Scientist: What is the chemical problem at this site?

Colleague: The target is an archaeal addiction module toxin of the RelE/StbE family. The site mixes two characters. Strand residues Ile5, Val6 and Leu7, with Ile27 and Leu30 from a helix, offer a greasy surface. Around them sit charges: Asp4, Glu12 and Glu68 are negative, Arg31 and Lys65 positive. A binder has to bury oily side chains without stranding a charge, and answer the charged rim with polar groups.

Scientist: Here are the sequences, with the binder an antibody Fv.

Target: MSFDIVLTAESEKFIKKCDKQIRNRIIKSLRKLEKEPESGKPLTSILTGLWSLRIGGYRAIYQIKNSELIVVVIKIGHRKNVY
Starting design: VH: QVQLQESGPGLVKPSETLSLTCTVSGGSSSGINISWGWIRQPPGKGLEWIGSIDDDGSTNYNPSLKSRVTISVDTSKNQFSLKMNSMTAADTAVYYCARLTSISFLYLGGQYTTYVEYWGQGTLVTVSS VL: QSALTQPPSVSGAPGQRVAISCTGSSANSGASNYVHWYQQLPRTAPKLLIYGTRHRPSGVPDRFSGSQSGTSASLVITGLQPEDEADYFCQSYDSSTRSSVFGTGTKVTVL

The predicted pose of the binder on its target:
């Protein structure tokens, strides 16, 4: 069962501003969620229902919509600042 | 749930301007790339996209209607509007307001699309003297 | 500019499978290849049925499915039910002109 990865405007802008090597690494890491959407870490407290994927020095916050077979990447940022 | 309600006159005379307002209520479930649109459907016929306005005020119109159409938004009232000049009998239709969602699928190079996530109930506008 | 082409009608008995084609999207236009589908029950507003070619919003039964091959997309209804009798429209989006294009519409009749 394969998911499609959907980017928010904020996530898309972040990726477009990255240099090519960083952008490609982020894209490759996000594509792993197509087959394994639960490979990240589920978040708790006020962020319950969201997930986090570590990508080197970066972190993506995402939501899994299982019935729709999509992963929505809500925000991407530097690991210390993305929450 | 997001709800959209059209309001405005149901009868417009030829050559006059149609003015419709859409009132938006309820919260957004997950739409981050949201825009507001108008679509019409002549009785017994198909759907025709009129145009849209993004949250930053950028507008995009159906080229065949562009010279006659203005879409605007009033965020303080949760409303957006359609004005269409020089109405004719061919403009008789049900007019729908819409909340549009744009999604960007992950690709090298990027690509996005837009679909209608929520439709208003529609309002019939008849152009007759 | 021009509408996407759909068959004017399709029909099936309850429990059967029907398919609706949507043609006219082009990879060469710079437009998204993704197709969206709407269901319009008699005398009601359209409702989103499928987005991004194959994705069902919450609340849409899994008997509705979508796919795409080349410039042609397909909506399939399996296990056809009387309440599926409606008009169905496809829609594409051209990001270079920021314009939506609807299909010509298909009436599904349940026999």
């Amino acid at each position: 069962m394969s998911f499609d990865i959907v980017l928010t405007a904020e996530s898309e802008k972040f990726i477009k501003k990255c240099d090519k090597q960083i952008r490609n690494r982020i894209i490759k890491s996000l594509r792993k969620l197509e087959k394994e959407p639960e490979s990240g870490k589920p978040l708790t407290s006020i962020l319950t229902g969201l997930w986090s994927l570590r990508i080197g020095g970066y972190r993506a916050i995402y939501q899994i919509k299982n019935s729709e077979l999509i992963v929505v990447v809500i925000k991407i940022g530097h690991r210390k600042n993305v929450y | 749930q997001v709800q959209l309600q059209e309001s405005g006159p149901g009868l417009v005379k030829p050559s006059e301007t149609l003015s419709l307002t859409c009132t938006v209520s309820g919260g957004s479930s997950s739409g981050i790339n949201i825009s507001w649109g108008w679509i019409r459907q002549p009785p017994g016929k198909g759907l025709e996209w009129i145009g849209s306005i993004d949250d930053d005020g950028s507008t995009n119109y159906n080229p065949s209607l562009k010279s006659r159409v203005t879409i605007s938004v009033d965020t303080s009232k949760n409303q957006f509007s359609l004005k269409m000049n020089s109405m004719t009998a061919a403009d008789t239709a049900v007019y729908y307001c819409a909340r549009l969602t744009s999604i960007s699928f992950l690709y090298l190079g990027g690509q996005y699309t837009t679909y209608v996530e929520y439709w208003g109930q529609g309002t019939l506008v008849t152009v007759s003297s | 500019q021009s509408a996407l082409t759909q068959p004017p009608s399709v029909s099936g008995a309850p429990g059967q499978r029907v398919a609706i084609s949507c043609t006219g999207s082009s990879a060469n236009s710079g437009a998204s290849n993704y197709v969206h589908w709407y269901q319009q029950l008699p005398r009601t507003a359209p409702k989103l049925l499928i987005y991004g070619t194959r994705h069902r919003p919450s609340g849409v039964p899994d008997r509705f499915s979508g796919s795409q091959s080349g410039t042609s997309a397909s909506l399939v209804i399996t296990g056809l039910q009387p309440e599926d009798e409606a008009d169905y429209f496809c829609q594409s989006y051209d990001s270079s002109t920021r314009s939506s294009v609807f299909g010509t519409g298909t009436k599904v009749t349940v026999l």

I'll write H: and L: for the binder's heavy and light chains, numbered sequentially along each, and leave target residues without a prefix. How solid are the outcomes?

Colleague: Structures and outcomes alike are computed; no experiment stands behind any of them.

Scientist: The starting design is the first template. Take H:Leu106Asp, in CDR-H3.

Colleague: H:Leu106 shares a backbone-to-backbone hydrogen bond with the target's Ile5, and its side chain lies against Ile5, Leu7, Ile27, Leu30 and Arg31. The mutation is predicted to impair binding severely, so the template stands. The model no longer settles on a placement for Asp106. Probably a small, negative side chain is a poor replacement for leucine among so many oily neighbours.

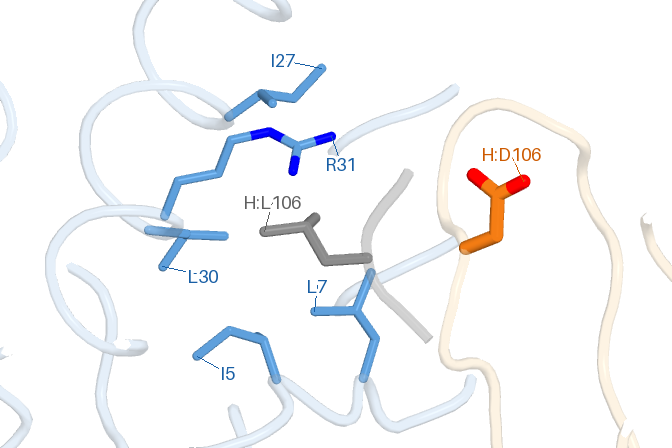
H:Leu106Asp, with the old side chain in gray, the new one in orange and target residues Ile5, Leu7, Ile27, Leu30 and Arg31 in blue. In every panel, a dashed line is a polar contact in that particular model; the text counts only contacts that most of the models share.

Scientist: Next, H:Gly31Pro, in CDR-H1. What does the glycine do?

Colleague: It has no lasting contact with the target. With proline, predicted binding is improved, and this variant becomes the template. Pro31 only grazes Thr8, so contacts don't explain the gain. Proline is stiffer than glycine, and a steadier loop may be part of it.

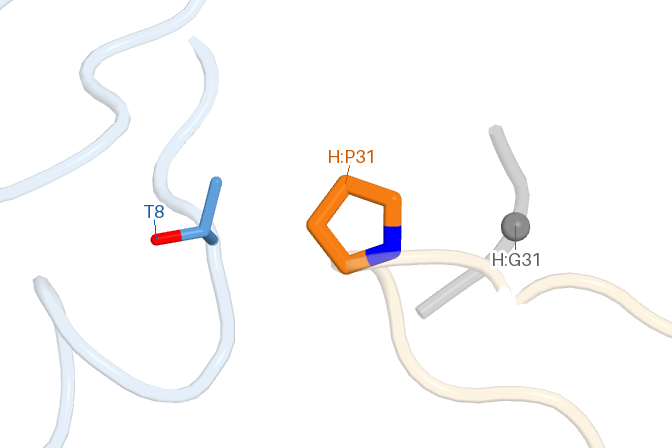
H:Gly31Pro beside target residue Thr8, with the old binder laid onto the new pose.

Scientist: Now a pair: H:Ile103Trp in CDR-H3 and L:Tyr51Asp in the light-chain framework.

Colleague: H:Ile103 sits against the target's Val6. L:Tyr51 hydrogen-bonds to Glu68 and rests against it. Together the mutations are expected to reduce affinity drastically, and the template is kept. Neither new residue gets a reliable placement. Asp51 would put a negative charge where Glu68 already has one, a plausible contributor, but the pair can't be separated.

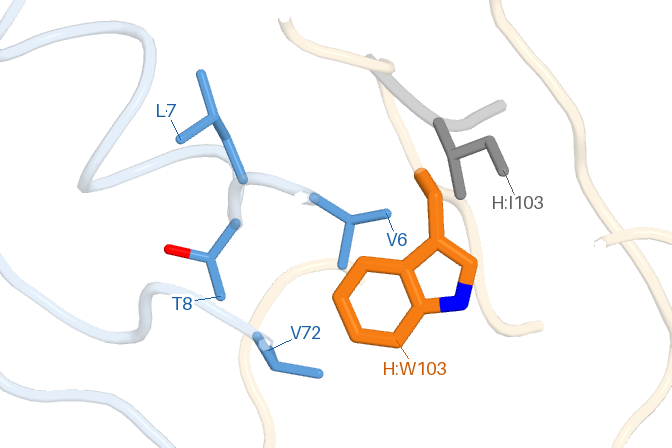
H:Ile103Trp, shown with target residues Val6, Leu7, Thr8 and Val72.

Scientist: Two changes in CDR-H3, then: H:Ser104Ile and H:Leu108Pro.

Colleague: H:Ser104 pairs backbone to backbone with Leu7, while H:Leu108 has a marginal contact with Arg31. Predicted affinity increases by a wide margin, and the double variant is the new template. Ile104 keeps the backbone bond and adds side-chain contact with Leu7 and Glu12; Pro108 touches nothing steadily. Elsewhere, H:Asn33 hydrogen-bonds to the backbone of Ala9 and H:Tyr107 lies against Arg31. The added oily surface over Leu7 likely helps, though the pair shares the credit.

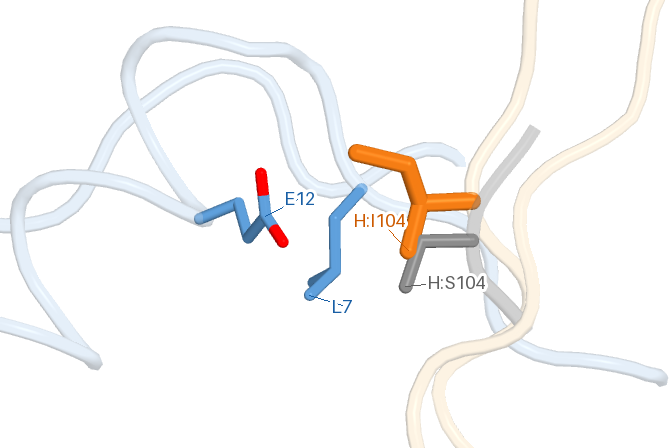
H:Ser104Ile, shown with target residues Leu7 and Glu12.

Scientist: What about L:Asp94Leu, in CDR-L3?

Colleague: L:Asp94 makes no steady contact with the target. Predicted binding is unchanged, so the template stays. Leu94 makes none either, and although the H:Asn33 bond to Ala9 disappears, that seems to cost little. The position is probably too remote to matter much.

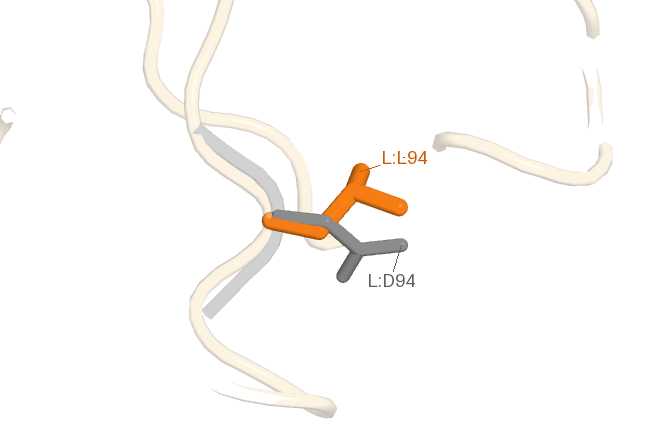
L:Asp94Leu, where no target residue is close enough to be drawn.

Scientist: Back to CDR-H3, with H:Ile104Leu and H:Leu106Trp together.

Colleague: In the template, H:Ile104 has its backbone bond to Leu7 and covers Leu7 and Glu12. H:Leu106 is bonded to Ile5 and nestles among Ile5, Leu7, Ile27 and Leu30. The pair is predicted to weaken binding greatly, and is dropped. Leu104 keeps its partners. Trp106 keeps the backbone bond but trades Leu30 for Ile15, and H:Tyr112 picks up Glu12 while H:Asn33 loses Ala9. Tryptophan may simply be too large for leucine's place, but the variant doesn't isolate it.

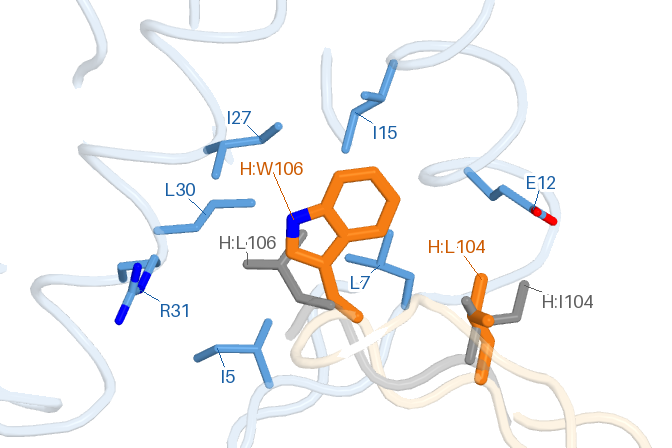
H:Leu106Trp and H:Ile104Leu, shown with target residues Ile5, Leu7, Glu12, Ile15, Ile27, Leu30 and Arg31.

Scientist: And H:Ile104Leu combined with L:Tyr51His?

Colleague: H:Ile104 is as just described; L:Tyr51 hydrogen-bonds to Glu68 and leans on Glu68 and Ile70. This variant too is expected to reduce affinity sharply, leaving the template in place. The model can't place either new residue dependably. Histidine offers a smaller ring than tyrosine for covering Ile70, which may matter, but blame can't be assigned within the pair.

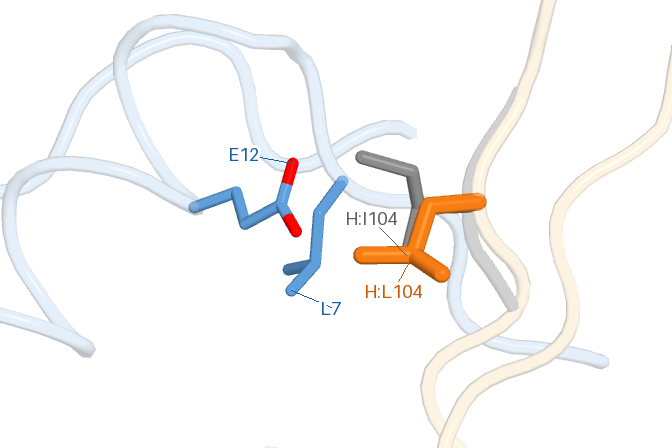
H:Ile104Leu, shown with target residues Leu7 and Glu12.

Scientist: H:Ile103Arg, by itself?

Colleague: H:Ile103 covers Val6. On its own, the arginine is predicted to impair binding heavily; the template holds. Arg103 brings its positive charge close to the target's Lys65. Three CDR-H1 contacts also vanish: H:Pro31 with Ile74, H:Ile32 with Val72, and H:Asn33 with Ala9. Repulsion between like charges is the likely reason.

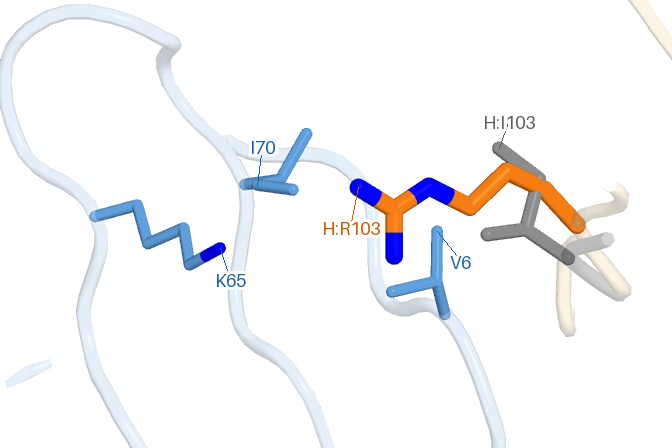
H:Ile103Arg, shown with target residues Val6, Lys65 and Ile70.

Scientist: Then H:Phe105Trp with L:Arg56Glu, from CDR-H3 and CDR-L2.

Colleague: H:Phe105 lies over Asp4 and Val6, and L:Arg56 just reaches Ser67 and Glu68. Predicted affinity decreases markedly, so neither mutation is carried forward. Trp105 keeps both partners and adds Ile70; Glu56 stays at the fringe of Ser67 and Glu68, and H:Asn33 lets go of Ala9. A negative charge near Glu68 could hurt, but the contacts leave much of this drop unexplained.

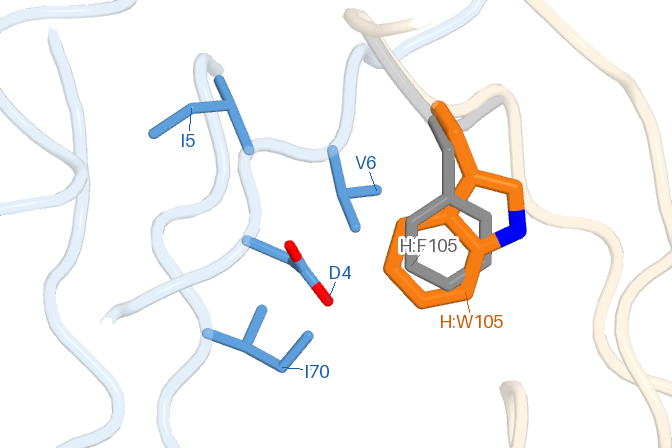
H:Phe105Trp, shown with target residues Asp4, Ile5, Val6 and Ile70.

Scientist: H:Ile32Leu plus L:His55Arg?

Colleague: H:Ile32 sits on Val72. L:His55 hydrogen-bonds to Asp4 and to the backbone of Glu68, and covers Asp4, Leu69 and Ile70. Binding is predicted to weaken badly, and the template remains. Leu32 still meets Val72. Arg55 forms a salt bridge with Asp4 and bonds to the backbone of Ser2, but gives up the Glu68 backbone, while L:Arg54 loses its own bond to Ser2 and L:Tyr51 leaves Ile70. So much contact survives that the size of the drop isn't accounted for.

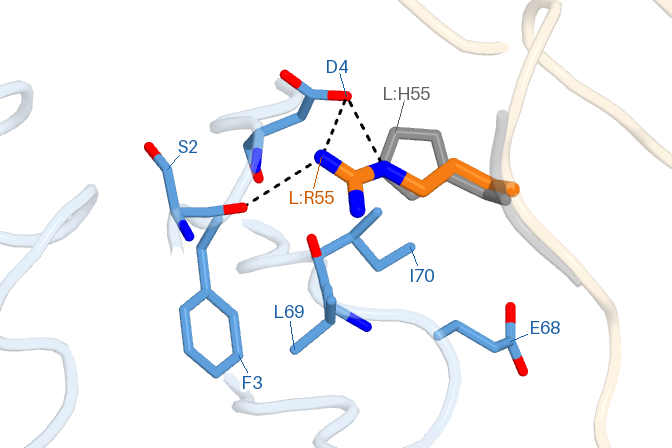
L:His55Arg, shown with target residues Ser2, Phe3, Asp4, Glu68, Leu69 and Ile70.

Scientist: Consider H:Pro31Met with H:Leu106Lys.

Colleague: H:Pro31 rests against Ile74, and H:Leu106 fills the greasy patch of Ile5, Leu7, Ile27 and Leu30. The pair is expected to reduce affinity severely, and the template is unchanged. Met31 reaches Leu50 as well as Ile74. Lys106 retains only the backbone bond to Ile5, and H:Tyr107 swings from Arg31 to Leu7, Ile15 and Ile27. A charged side chain is a bad match for that oily patch, which probably accounts for some of the loss.

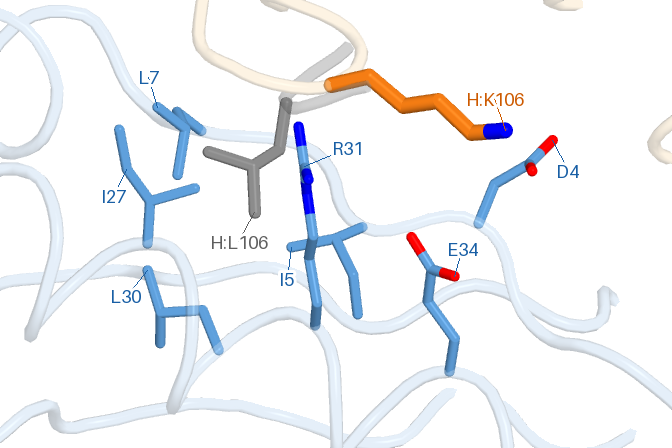
H:Leu106Lys, shown with target residues Asp4, Ile5, Leu7, Ile27, Leu30, Arg31 and Glu34.

Scientist: And H:Ile104Leu with H:Leu106Glu?

Colleague: The old contacts are the familiar ones: Leu7 and Glu12 for H:Ile104, the greasy patch for H:Leu106. Predicted binding is much reduced, and the template survives. Leu104 holds on to its contacts. Glu106 keeps Ile5, Leu7 and Ile27 but not Leu30, and the H:Asn33 bond goes. Again a charge among oily residues is the likely problem, with the share of Leu104 unknown.

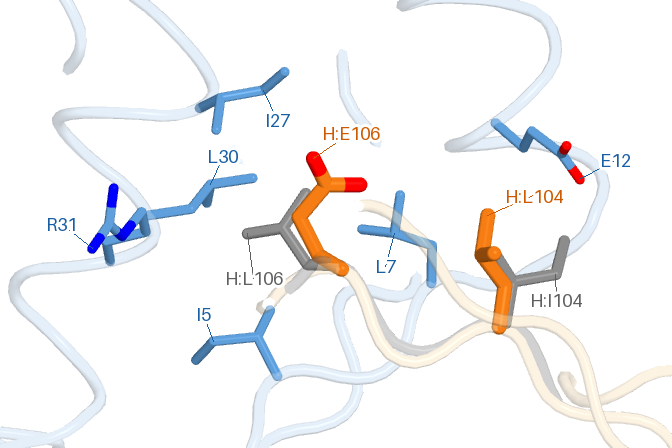
H:Leu106Glu and H:Ile104Leu, shown with target residues Ile5, Leu7, Glu12, Ile27, Leu30 and Arg31.

Scientist: Let's turn to H:Asn33Pro in CDR-H1 with L:Ser58Asn in CDR-L2.

Colleague: H:Asn33 hydrogen-bonds to Ala9's backbone, and L:Ser58 skims Glu68. The pair leaves predicted binding unchanged, so the template stays. Pro33 merely brushes Ala9, while Asn58 gains a hydrogen bond to Ser67. One polar contact may be making up for the other, or neither may count for much.

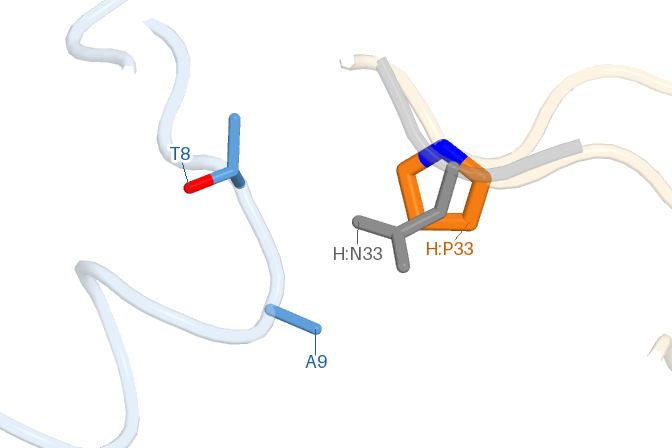
H:Asn33Pro, shown with target residues Thr8 and Ala9.

Scientist: H:Gly110Phe in CDR-H3, together with L:Pro57Leu in CDR-L2?

Colleague: H:Gly110 has no steady contact, and L:Pro57 is at the edge of Glu68. This pair is predicted to strengthen binding, and it becomes the template. Phe110 covers Leu7, Glu12, Ile15, Lys16 and Ile27; Leu57 stays at the edge. L:His55 adds a bond to Leu69's backbone, and L:Ser58 bonds to Glu68 through its own backbone. The large new aromatic surface is the likeliest source, though Leu57 came with it.

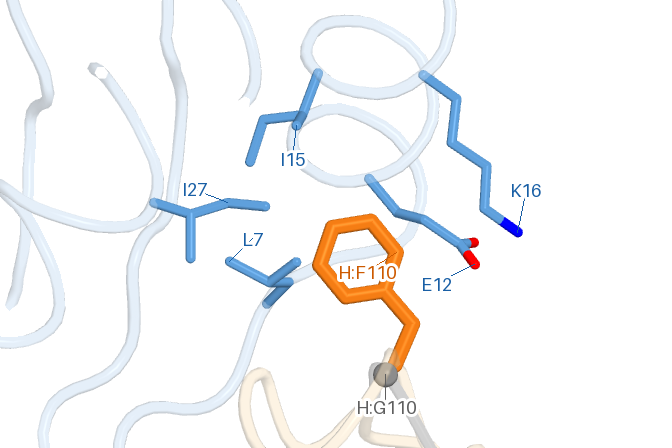
H:Gly110Phe, shown with target residues Leu7, Glu12, Ile15, Lys16 and Ile27.

Scientist: H:Tyr107Thr?

Colleague: H:Tyr107 lies against Arg31. Predicted affinity stays level, and the template is retained. Thr107 hydrogen-bonds to Arg31 and Glu34 instead, so a polar contact seems to stand in for the lost aromatic one.

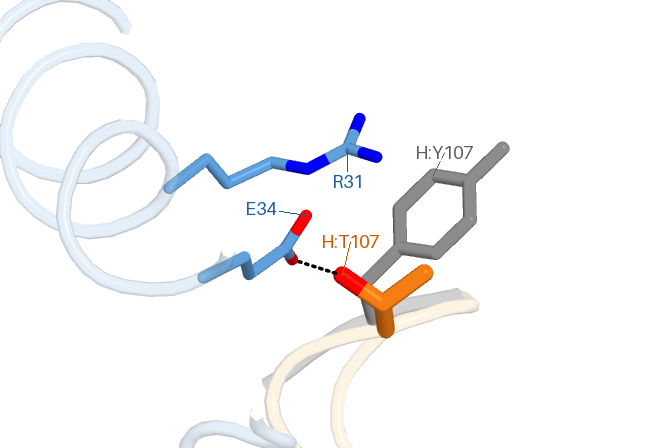
H:Tyr107Thr, shown with target residues Arg31 and Glu34.

Scientist: Two neighbours in CDR-H1: H:Ile32Lys and H:Asn33Val.

Colleague: H:Ile32 touches Val72, and H:Asn33 bonds to the Ala9 backbone. No real change in binding is predicted, and the template stays. Lys32 sits near Lys65, like charge to like, and Val33 hardly meets Ala9. H:Pro31, H:Phe110 and L:Tyr51 each lose a contact, with Ile74, Ile27 and Ile70 respectively. Against that, H:Tyr112 gains hydrogen bonds to Glu12 and Lys16, which may offset the losses.

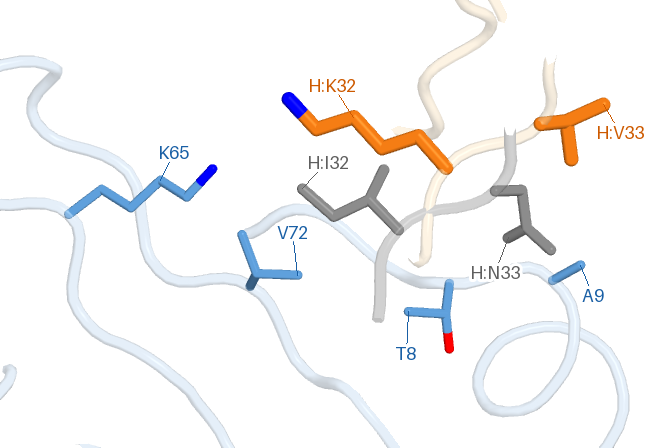
H:Ile32Lys and H:Asn33Val, shown with target residues Thr8, Ala9, Lys65 and Val72.

Scientist: H:Asn33Gln, alone?

Colleague: The asparagine's bond to Ala9's backbone is what's at stake. Predicted binding is unchanged, and the template stands. Gln33 makes no steady contact, so that bond apparently contributes little.

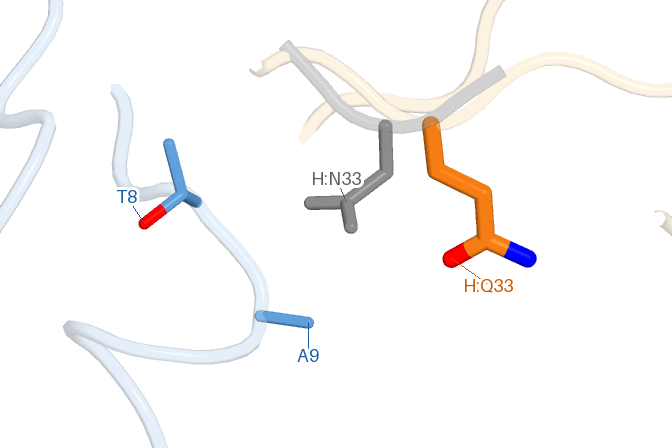
H:Asn33Gln, shown with target residues Thr8 and Ala9.

Scientist: H:Phe110Glu with L:Leu57Asn?

Colleague: H:Phe110 covers Leu7, Glu12, Ile15, Lys16 and Ile27; L:Leu57 is on the margin of Glu68. The pair is predicted to impair binding, and the template is kept. Glu110 keeps only Leu7 and sets its negative charge near Glu12, while Asn57 touches nothing steadily. The bonds from H:Asn33 to Ala9 and from L:Ser58 to Glu68 also go. Lost aromatic cover and like-charge repulsion are the probable reasons, with Asn57's part unresolved.

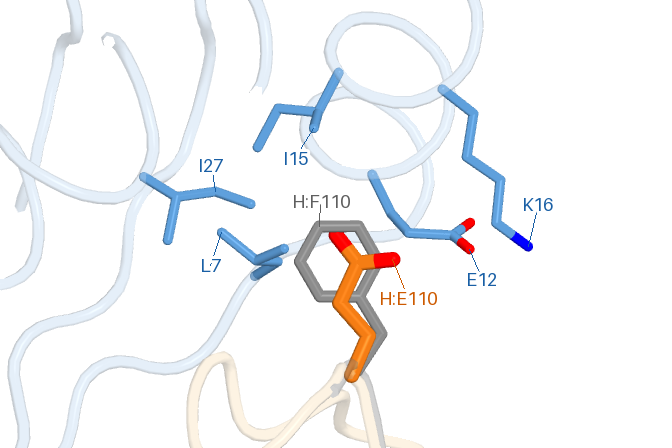
H:Phe110Glu, shown with target residues Leu7, Glu12, Ile15, Lys16 and Ile27.

Scientist: So which design leads overall?

Colleague: The template carrying H:Gly31Pro, H:Ser104Ile, H:Leu108Pro, H:Gly110Phe and L:Pro57Leu. It is predicted to bind far better than the starting design.

Final design: VH: QVQLQESGPGLVKPSETLSLTCTVSGGSSSPINISWGWIRQPPGKGLEWIGSIDDDGSTNYNPSLKSRVTISVDTSKNQFSLKMNSMTAADTAVYYCARLTSIIFLYPGFQYTTYVEYWGQGTLVTVSS VL: QSALTQPPSVSGAPGQRVAISCTGSSANSGASNYVHWYQQLPRTAPKLLIYGTRHRLSGVPDRFSGSQSGTSASLVITGLQPEDEADYFCQSYDSSTRSSVFGTGTKVTVL

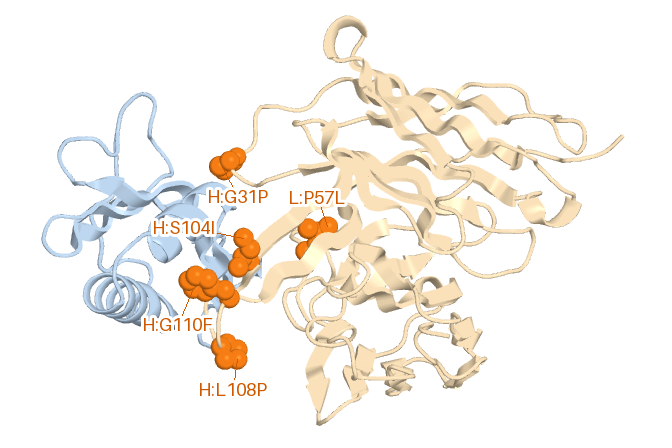
The whole final complex, with the target in pale blue, the binder in pale orange and the side chains that differ from the start as orange spheres.

Scientist: What does this target want from a binder?

Colleague: The predictions favor an oily CDR-H3. Leucine at H:106 suits the patch around Ile5, Leu7 and Ile27: aspartate alone fails there, and tryptophan, lysine and glutamate all sit in losing pairs. H:103 favors isoleucine against Val6, and arginine, near Lys65, is one to avoid. Isoleucine at H:104 and phenylalanine at H:110 look valuable over Leu7, though each arrived with a partner, and leucine at H:104 was only seen in losing pairs.

Scientist: And the rim?

Colleague: There the predictions favor keeping polar light-chain residues: L:Tyr51 at Glu68, L:Arg54 at Asp4, and L:His55 at both. Changes at 51 and 55 lost, but only in pairs; 54 was never varied. Avoid adding negative charge near Glu12 or Glu68. Proline at H:31 helps by itself, for reasons the contacts don't show. H:33, H:107 and L:94 look tolerant, so they are freer places to vary.